Designing an antibody against a ribonuclease P protein

We start with an antibody Fv whose two chains settle over the strands of its target and reach the helices and loops around them. The target is the protein component of ribonuclease P from the Microgenomates group. Every structure and binding effect here is computed, not measured.

The target sequence: MLPSDRTLKATEYDKVKKLGKVYQSNSFQLLINDRKDKNLTKFGFIISNNVDKLAVHRNRVKRAMRESARQTMFSIPNGMDMIFIAKQNIVKMTTDEIMKEMKEYLLNTRFN

The starting design: VH: DVQLQESGPSLVKPSQTLSLTCSVTGDPSKVKEASWIRKFPGNRLEYMGYVSTSGSTYYNPSLKSRISITRDTSKNQYYLDLNSVTTEDTATYYCANVGMNYWGQGTLVTVSA VL: DIVLTQSPATLSVTPGNSVSLSCRASQSIDFLLHWYQQKSHESPRLLIKYADILESGIPSRFRGRGRGTRFRLSINSVETEDFGMYFCQQTFSSNWTFGGGTKLEIK

Folding the sequences together gives this model.
Amino acid sequence: MLPSDRTLKATEYDKVKKLGKVYQSNSFQLLINDRKDKNLTKFGFIISNNVDKLAVHRNRVKRAMRESARQTMFSIPNGMDMIFIAKQNIVKMTTDEIMKEMKEYLLNTRFN
Amino acid sequence: DVQLQESGPSLVKPSQTLSLTCSVTGDPSKVKEASWIRKFPGNRLEYMGYVSTSGSTYYNPSLKSRISITRDTSKNQYYLDLNSVTTEDTATYYCANVGMNYWGQGTLVTVSA
Amino acid sequence: DIVLTQSPATLSVTPGNSVSLSCRASQSIDFLLHWYQQKSHESPRLLIKYADILESGIPSRFRGRGRGTRFRLSINSVETEDFGMYFCQQTFSSNWTFGGGTKLEIK
Repeated sequence: MLPSDRTLKATEYDKVKKLGKVYQSNSFQLLINDRKDKNLTKFGFIISNNVDKLAVHRNRVKRAMRESARQTMFSIPNGMDMIFIAKQNIVKMTTDEIMKEMKEYLLNTRFN
Repeated sequence: DVQLQESGPSLVKPSQTLSLTCSVTGDPSKVKEASWIRKFPGNRLEYMGYVSTSGSTYYNPSLKSRISITRDTSKNQYYLDLNSVTTEDTATYYCANVGMNYWGQGTLVTVSA
Repeated sequence: DIVLTQSPATLSVTPGNSVSLSCRASQSIDFLLHWYQQKSHESPRLLIKYADILESGIPSRFRGRGRGTRFRLSINSVETEDFGMYFCQQTFSSNWTFGGGTKLEIK
């Protein structure tokens, strides 16, 4: 899955919520904090219990998002902390639809 | 520092198209995606939609047949078109970034015969 | 659509006292609720994002709390510049909605 040195720690999420620039996609909101350093970009994911009450459904979404980050991480500039916040409609999407949306967003967005 | 400024007509006749421009000056890197919001008489706020960095759009379902939000990244401008207006579209119109921490000053548009 | 109900509609307070404003969601929106202030003849100003994160530049007398369906904005020791309208907004659903507002006025 996503390497541990690419995984945002839970204790770091509030800083990204405070300082991050907001970006929008159909099924998620993306928060990006530019650390202004050359360290690896890290990824975090928030799928609320209120998006779906069943953990198996939320874990499918989380795995899809993690795998999308893993597949694109070398194409994304370093120095950023990114949080993906699932919108309510994401649970109605297939794994392939989620991954297509997220990978296209990450590869086509200029993050400077 | 970033500034957003709405511009366009203050009076529009019913059935016409309301067209507004949002100009971003100062540090335009702080506004990569733009929203339009309106405030009706009586202090009711309505989120109208956004245009993303990829050019994809979201429109409030109550407006989706009448609204278009576009951008010109070379000019750092964002545009709102609202077709077939009625007097119920009289409101103060704001542009903002999608994070909604930078707002224009707002422009009052009155729809009247 | 997710309806946000703000109460009270009007809140009168003497400067120096503390107040708490309510926002209730028609269904759970987790932490995806934001608070705005709008003074007369000004644009809305973001105060609190994600229920409890203070926006940069906002005085620490403002504090947000809540999760799920019930949210509050507290203002400790209200100052004269705090009078105006306060709105909550949710971004949990694809159709973002605002509450009807609370007017904070001088007693």

Numbering runs sequentially along each chain, and antibody residues are marked heavy or light. Heavy Ser29, Glu33, Tyr50, Thr53 and Val98 line the target strand from Lys21 to Gln24. Light Tyr50 and Ile53, in CDR-L2, meet the target helix carrying Lys17, while light Ser28, Asp30 and Phe92 gather around target Ser48 and Asn50. Each design is made from the best so far, which we call the reference, and compared with it.

We begin by evaluating heavy Lys32Tyr + heavy Val98Met + light Ser28Asn + light Tyr50Ile. Heavy Lys32 grazes target Tyr23 and Asn112, and heavy Val98 rests on target Val22 and Gln24. Light Ser28 hydrogen-bonds to target Asn50, while light Tyr50 lies against target Lys17 and Leu31 and bonds to Gln29. This design is predicted to bind far more weakly than the reference. It has no reliable placement on the target, so contacts cannot tell us which mutation is responsible.

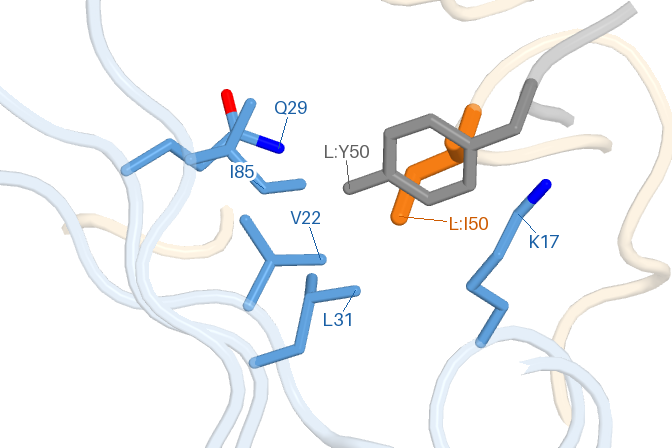
Light Tyr50Ile, with the old side chain gray, the new one orange, and target residues including Lys17, Gln29 and Leu31 blue. Each close-up shows one of several predicted models, with close polar atoms joined by dashes; the text goes by what most predictions agree on, which may be fewer bonds.

Next comes heavy Ser29Leu + heavy Gly99Ala + light Asp30Glu + light Tyr50Asn. The heavy Ser29 backbone bonds to target Lys21, heavy Gly99 brushes target Val22, light Asp30 bonds to target Ser48, and light Tyr50 sits as before. Should the antibody carry these mutations, its predicted affinity falls sharply. Again the bound structure is uncertain. Both designs remove the light Tyr50 ring, which makes it a suspect, though neither isolates it.

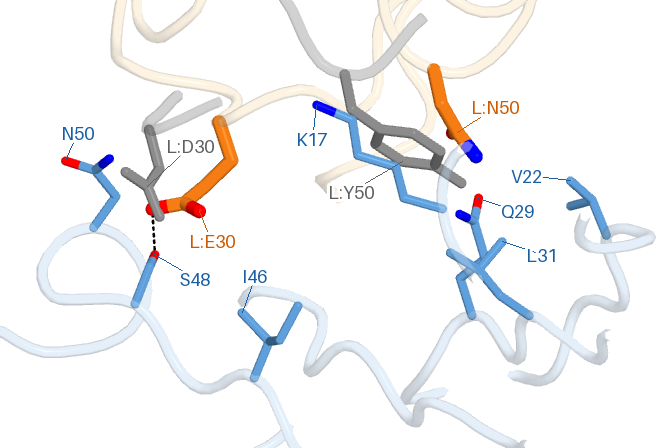
Light Tyr50Asn + light Asp30Glu, with target Lys17, Gln29, Leu31, Ser48 and Asn50.

Heavy Lys30Leu changes a CDR-H1 residue with no lasting target contact. This variant's engagement is expected to remain about steady. The leucine only skims target Lys21, probably burying too little surface to matter, and we keep the reference.

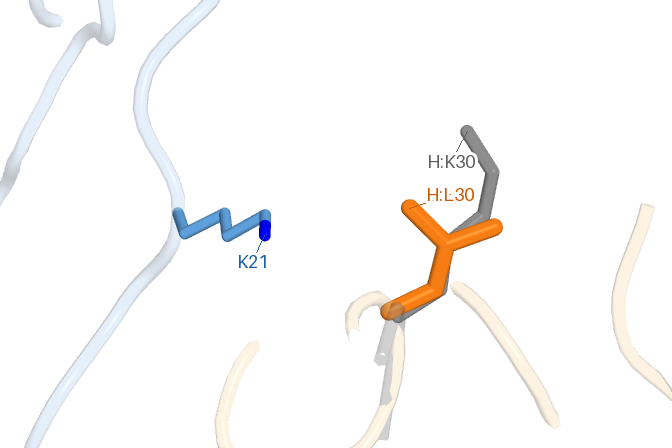
Heavy Lys30Leu beside target Lys21.

In CDR-H2, heavy Ser52Gly removes a side chain that just reaches target Gln24. Relative to the reference, predicted binding is essentially unchanged. Glycine makes no stable contact, and light Ile53 slips off target Asp14. The serine seems to contribute little, but with no gain it stays.

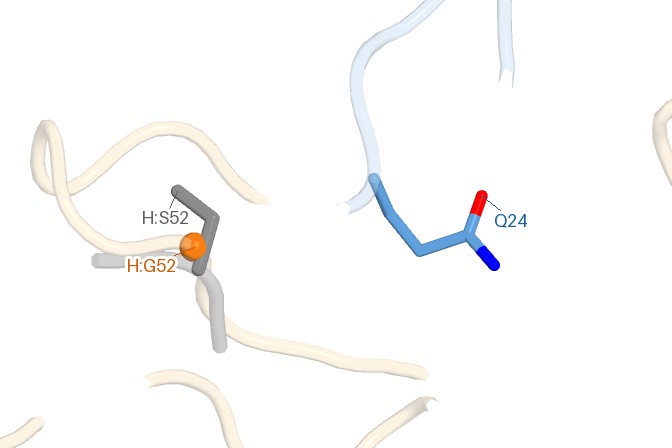
Heavy Ser52Gly beside target Gln24.

Now take light Tyr50Gln, replacing the ring that lies on target Lys17 and Leu31 and bonds to Gln29. Carrying it, the antibody is predicted to be a far weaker binder, and no dependable structure emerges. Here the loss belongs to one position. Glutamine can still form hydrogen bonds, so the missing ingredient is probably the broad aromatic surface.

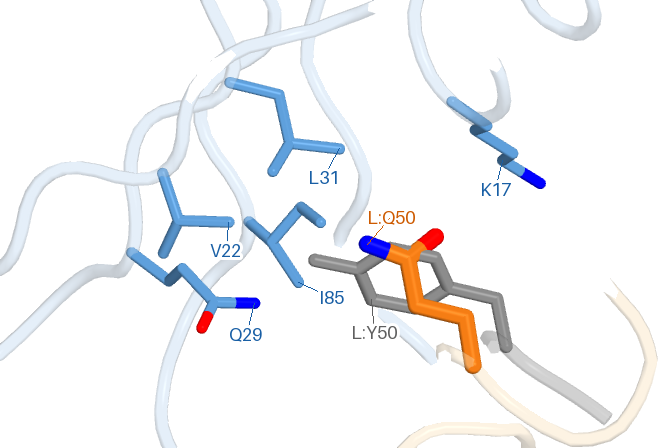
Light Tyr50Gln among target Lys17, Gln29, Leu31 and Ile85.

Heavy Lys32Asp reverses the charge of a CDR-H1 residue in faint contact with target Tyr23 and Asn112. The mutation is computed to be favorable for binding. The aspartate forms a salt bridge with target Lys21, plausibly turning repulsion between lysines into attraction. This design becomes the reference.

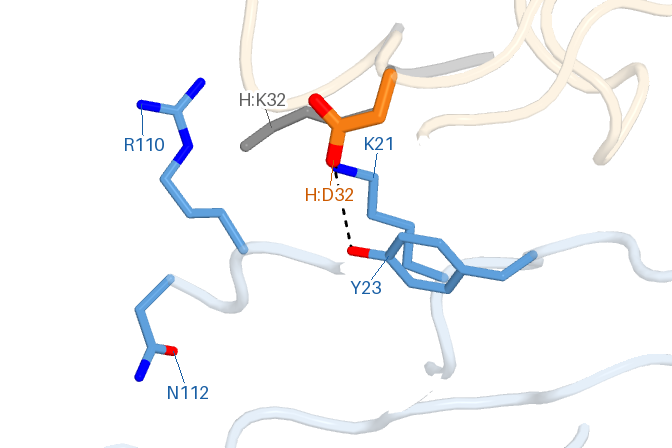
Heavy Lys32Asp with target Lys21, Tyr23, Arg110 and Asn112.

We then evaluate light Tyr50Phe. In the current reference, the tyrosine touches target Lys17, Leu31 and Ile85 and bonds to Gln29. This design is predicted to bind about as strongly as the reference. Phenylalanine keeps the packing without the hydrogen bond, suggesting that the ring matters more than the hydroxyl. Elsewhere, light Ser28 loosens against target Asn50, and light Phe92 loses a backbone bond to target Gln88. We retain tyrosine.

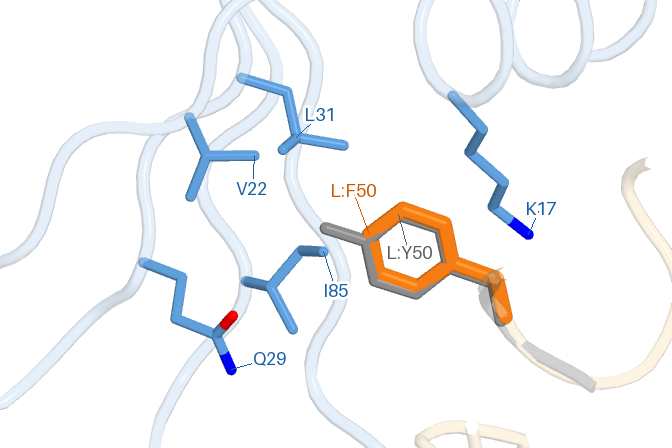
Light Tyr50Phe among target Lys17, Gln29, Leu31 and Ile85.

Heavy Glu33Gln neutralizes a CDR-H1 residue that leans on target Tyr23 and bonds to target Tyr105 and the Gln24 backbone. Should the antibody carry it, its modelled affinity rises. Glutamine stays on Tyr23 and bonds to the target backbone at both Val22 and Gln24, although heavy Thr53 loses a bond to target Thr109. An amide donates as well as accepts hydrogen bonds, which likely suits an exposed strand backbone better than a carboxylate does. We carry this mutation forward.

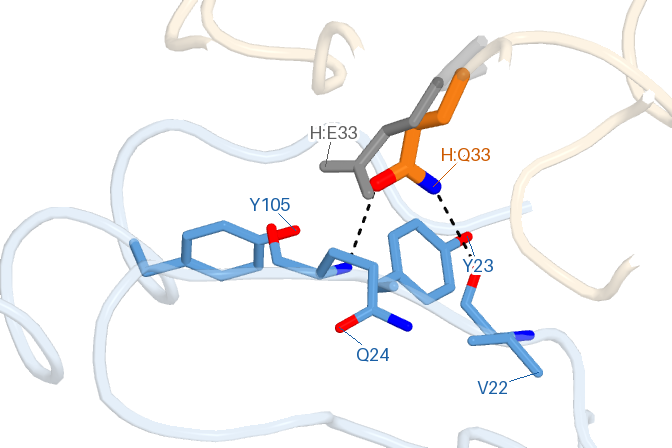
Heavy Glu33Gln with target Val22, Tyr23, Gln24 and Tyr105.

In CDR-L1, light Asp30Thr replaces a residue that touches and hydrogen-bonds to target Ser48. This variant's predicted engagement fades badly. Threonine rests against target Ser48 and Asn50 without that bond. Heavy Tyr50 also loses its bond to target Lys87, and light Lys49 its bond to the target Lys17 backbone, while light Tyr50 gains packing against target Gln29. The added packing apparently cannot replace the polar contacts or the negative charge, so aspartate stays.

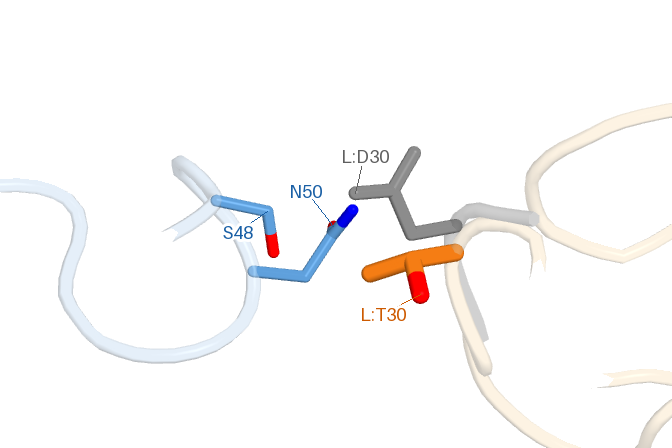
Light Asp30Thr beside target Ser48 and Asn50.

Light Phe92Ser shrinks a CDR-L3 residue that covers target Asn50, Val51 and Gln88. Relative to the reference, computed binding persists about unchanged. Serine gains a hydrogen bond to target Asn50, while light Ser28 loses its own. The new bond may offset the lost packing, or this ring may simply contribute little. The reference stands.

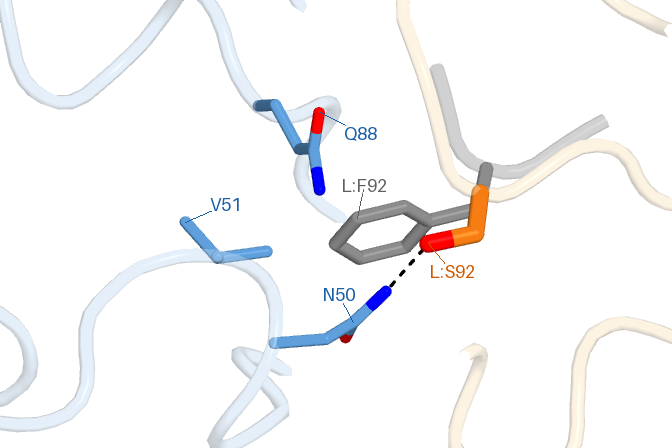
Light Phe92Ser with target Asn50, Val51 and Gln88.

Consider heavy Thr53Ala + heavy Ser54Thr + heavy Met100Leu + light Trp96Glu. Heavy Thr53 grazes target Tyr23, Tyr105 and Thr109, heavy Ser54 and Met100 have no persistent target contact, and light Trp96 lies against target Gln24. Carrying these mutations, the antibody is predicted to be a stronger binder, and it becomes the reference.

In CDR-H2, heavy Ala53 now nestles against target Tyr23, and heavy Thr54 reaches target Tyr105 and Asn108. Heavy Leu100 remains out of contact. In CDR-L3, light Glu96 bonds to target Gln24 and light Ser94 to the target Asn26 backbone, while heavy Tyr50 gives up its bond to target Lys87. Closer packing and new hydrogen bonds may both help, but we cannot credit any one mutation.

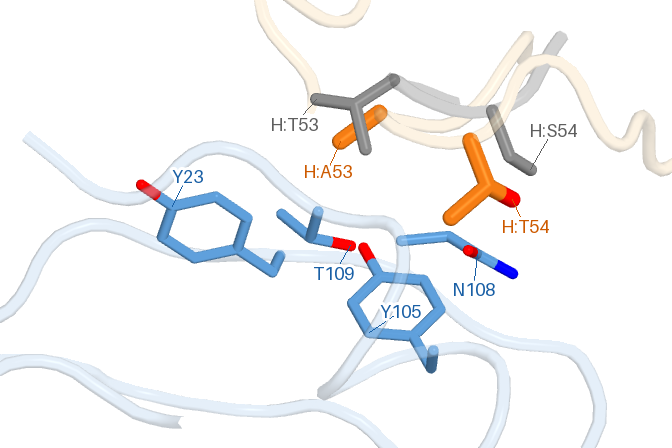
Heavy Thr53Ala + heavy Ser54Thr, with target Tyr23, Tyr105, Asn108 and Thr109.

We turn to heavy Val98Tyr + light Leu54Pro + light Glu55Thr + light Glu96Tyr. Heavy Val98, in CDR-H3, sits on target Val22 and Gln24. The light Leu54 backbone bonds to target Lys18, which light Glu55 brushes, and light Glu96 bonds to target Gln24. The combination is computed to be strongly unfavorable for binding, and we set it aside.

Light Pro54 and Thr55 lose hold of the target, heavy Tyr98 lies on target Val22 and Tyr23, and heavy Ala53 comes off Tyr23. Light Ile53 also leaves target Asp14. Light Tyr96 does bond to target Gln24 and Lys87, and light Thr91 to target Gln29, but new contacts need not mean a better design. Crowding at the strand and a distorted CDR-L2 are both possible causes.

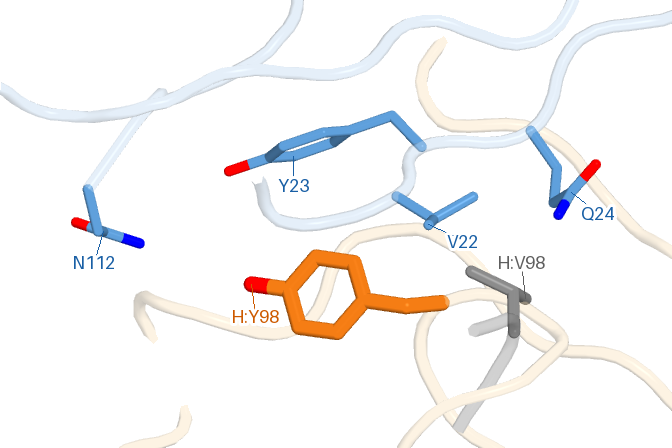
Heavy Val98Tyr with target Val22, Tyr23, Gln24 and Asn112.

Next we evaluate light Phe92Tyr, where phenylalanine touches target Asn50, Val51 and Gln88 and shares a backbone bond with Gln88. This design is expected to bind about as strongly as the reference. Tyrosine keeps that bond and adds others to the target Asn50 and Val51 backbone, and light Ser94 bonds to target Lys87. These bonds may merely repay the cost of displacing water. Phenylalanine stays.

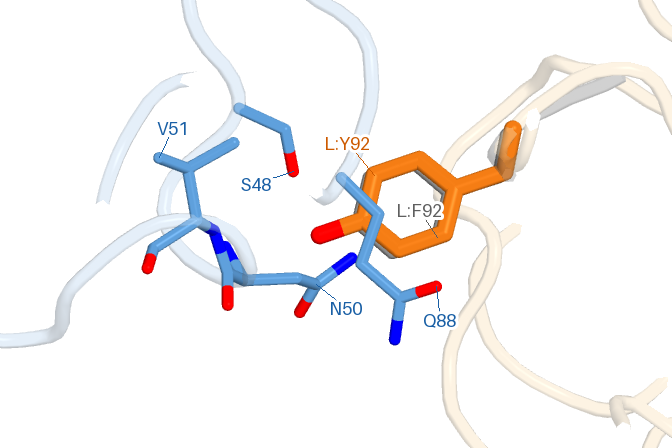
Light Phe92Tyr with target Ser48, Asn50, Val51 and Gln88.

Now take light Ser28Asn + light Phe31Arg + light Tyr50Thr + light Ile53Val. The serine bonds to target Asn50, and the phenylalanine lies on target Lys17 and Ile46. The tyrosine meets target Lys17, Gln29, Leu31 and Ile85, and the isoleucine spans target Asp14, Lys17 and Lys18. Should the antibody carry this set, its predicted affinity drops steeply, with no trustworthy structure to inspect. Losing the light Tyr50 ring could suffice, and an arginine near target Lys17 might add repulsion.

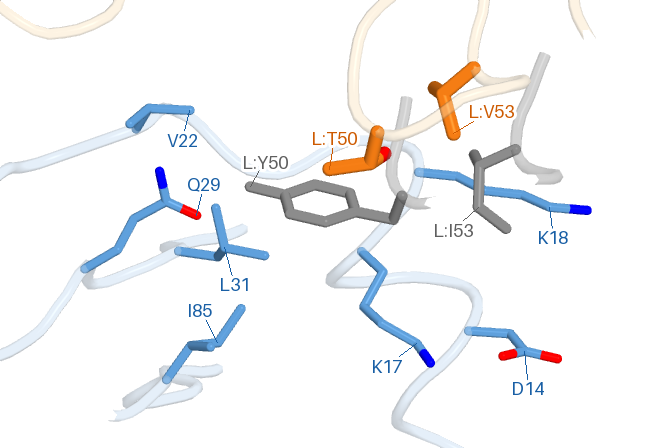
Light Tyr50Thr + light Ile53Val, with target Asp14, Lys17, Lys18, Gln29 and Leu31.

Light Ser28Met replaces the CDR-L1 serine that touches and bonds to target Asn50. This variant's modelled engagement remains roughly steady. Methionine still rests on Asn50, and the light Asp30 backbone picks up a bond to it, perhaps compensating for the one lost. We keep the reference.

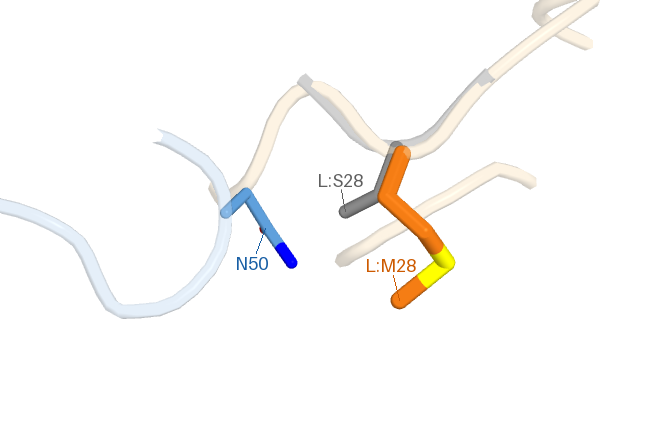
Light Ser28Met beside target Asn50.

Light Ser28Asn, on its own, changes that same partner of target Asn50. Relative to the reference, predicted binding is about the same, so serine remains. Asparagine touches Asn50 and bonds to it through its own backbone. This mutation alone is therefore unlikely to explain the losses in the combinations that contained it.

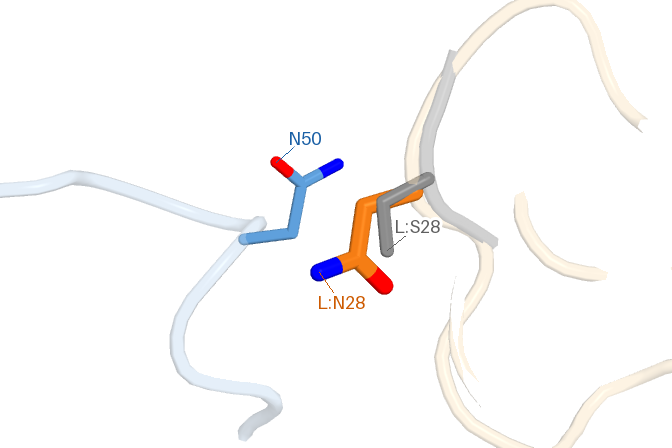
Light Ser28Asn beside target Asn50.

Light Tyr50Ile puts a branched hydrophobic side chain where the ring meets target Lys17, Leu31 and Ile85 and bonds to Gln29. Carrying it, the antibody is predicted to be a far weaker binder. Isoleucine reaches only Lys17, and light Ile53 loses contact with target Asp14. Hydrophobicity alone seems insufficient without the reach and flat shape of a ring.

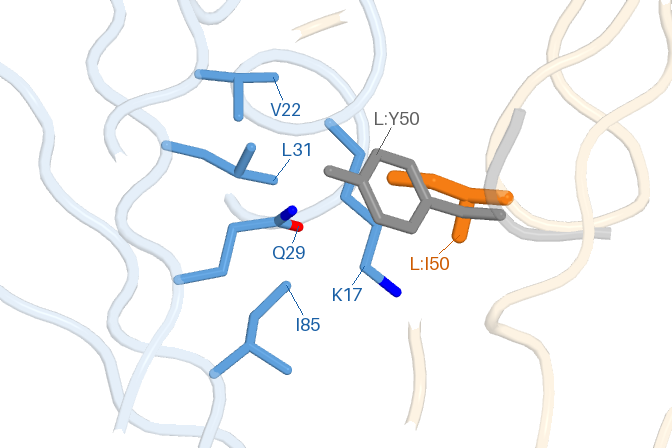
Light Tyr50Ile among target Lys17, Gln29, Leu31 and Ile85.

The best design overall carries heavy Lys32Asp + heavy Glu33Gln + heavy Thr53Ala + heavy Ser54Thr + heavy Met100Leu + light Trp96Glu. It is predicted to bind far better than the start, with a confidently modelled interface.

Its sequence: VH: DVQLQESGPSLVKPSQTLSLTCSVTGDPSKVDQASWIRKFPGNRLEYMGYVSATGSTYYNPSLKSRISITRDTSKNQYYLDLNSVTTEDTATYYCANVGLNYWGQGTLVTVSA VL: DIVLTQSPATLSVTPGNSVSLSCRASQSIDFLLHWYQQKSHESPRLLIKYADILESGIPSRFRGRGRGTRFRLSINSVETEDFGMYFCQQTFSSNETFGGGTKLEIK

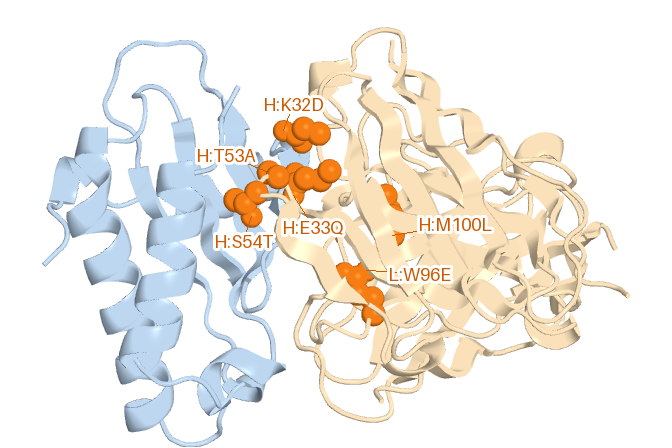
The whole final complex, with the target pale blue, the antibody pale orange, and side chains that differ from the start as orange spheres.

So what does this target want? On the light chain, the predictions favor an aromatic ring at position 50, tyrosine or phenylalanine, against target Lys17, Leu31 and Ile85, and an aspartate at position 30 to bond with target Ser48. On the heavy chain, they favor aspartate at 32 opposite target Lys21 and glutamine at 33 along the target backbone. As a group, they also favor small side chains at heavy 53 and 54, leucine at heavy 100, and glutamate at light 96 facing target Gln24.

Heavy 30 and 52 and light 28 and 92 tolerate the substitutions tried, without predicted gain. The predictions argue against threonine at light 30 and, less certainly because they were tried only in combination, against a bulky ring at heavy 98 or proline at light 54. Most consistently, they argue against giving up the ring at light 50.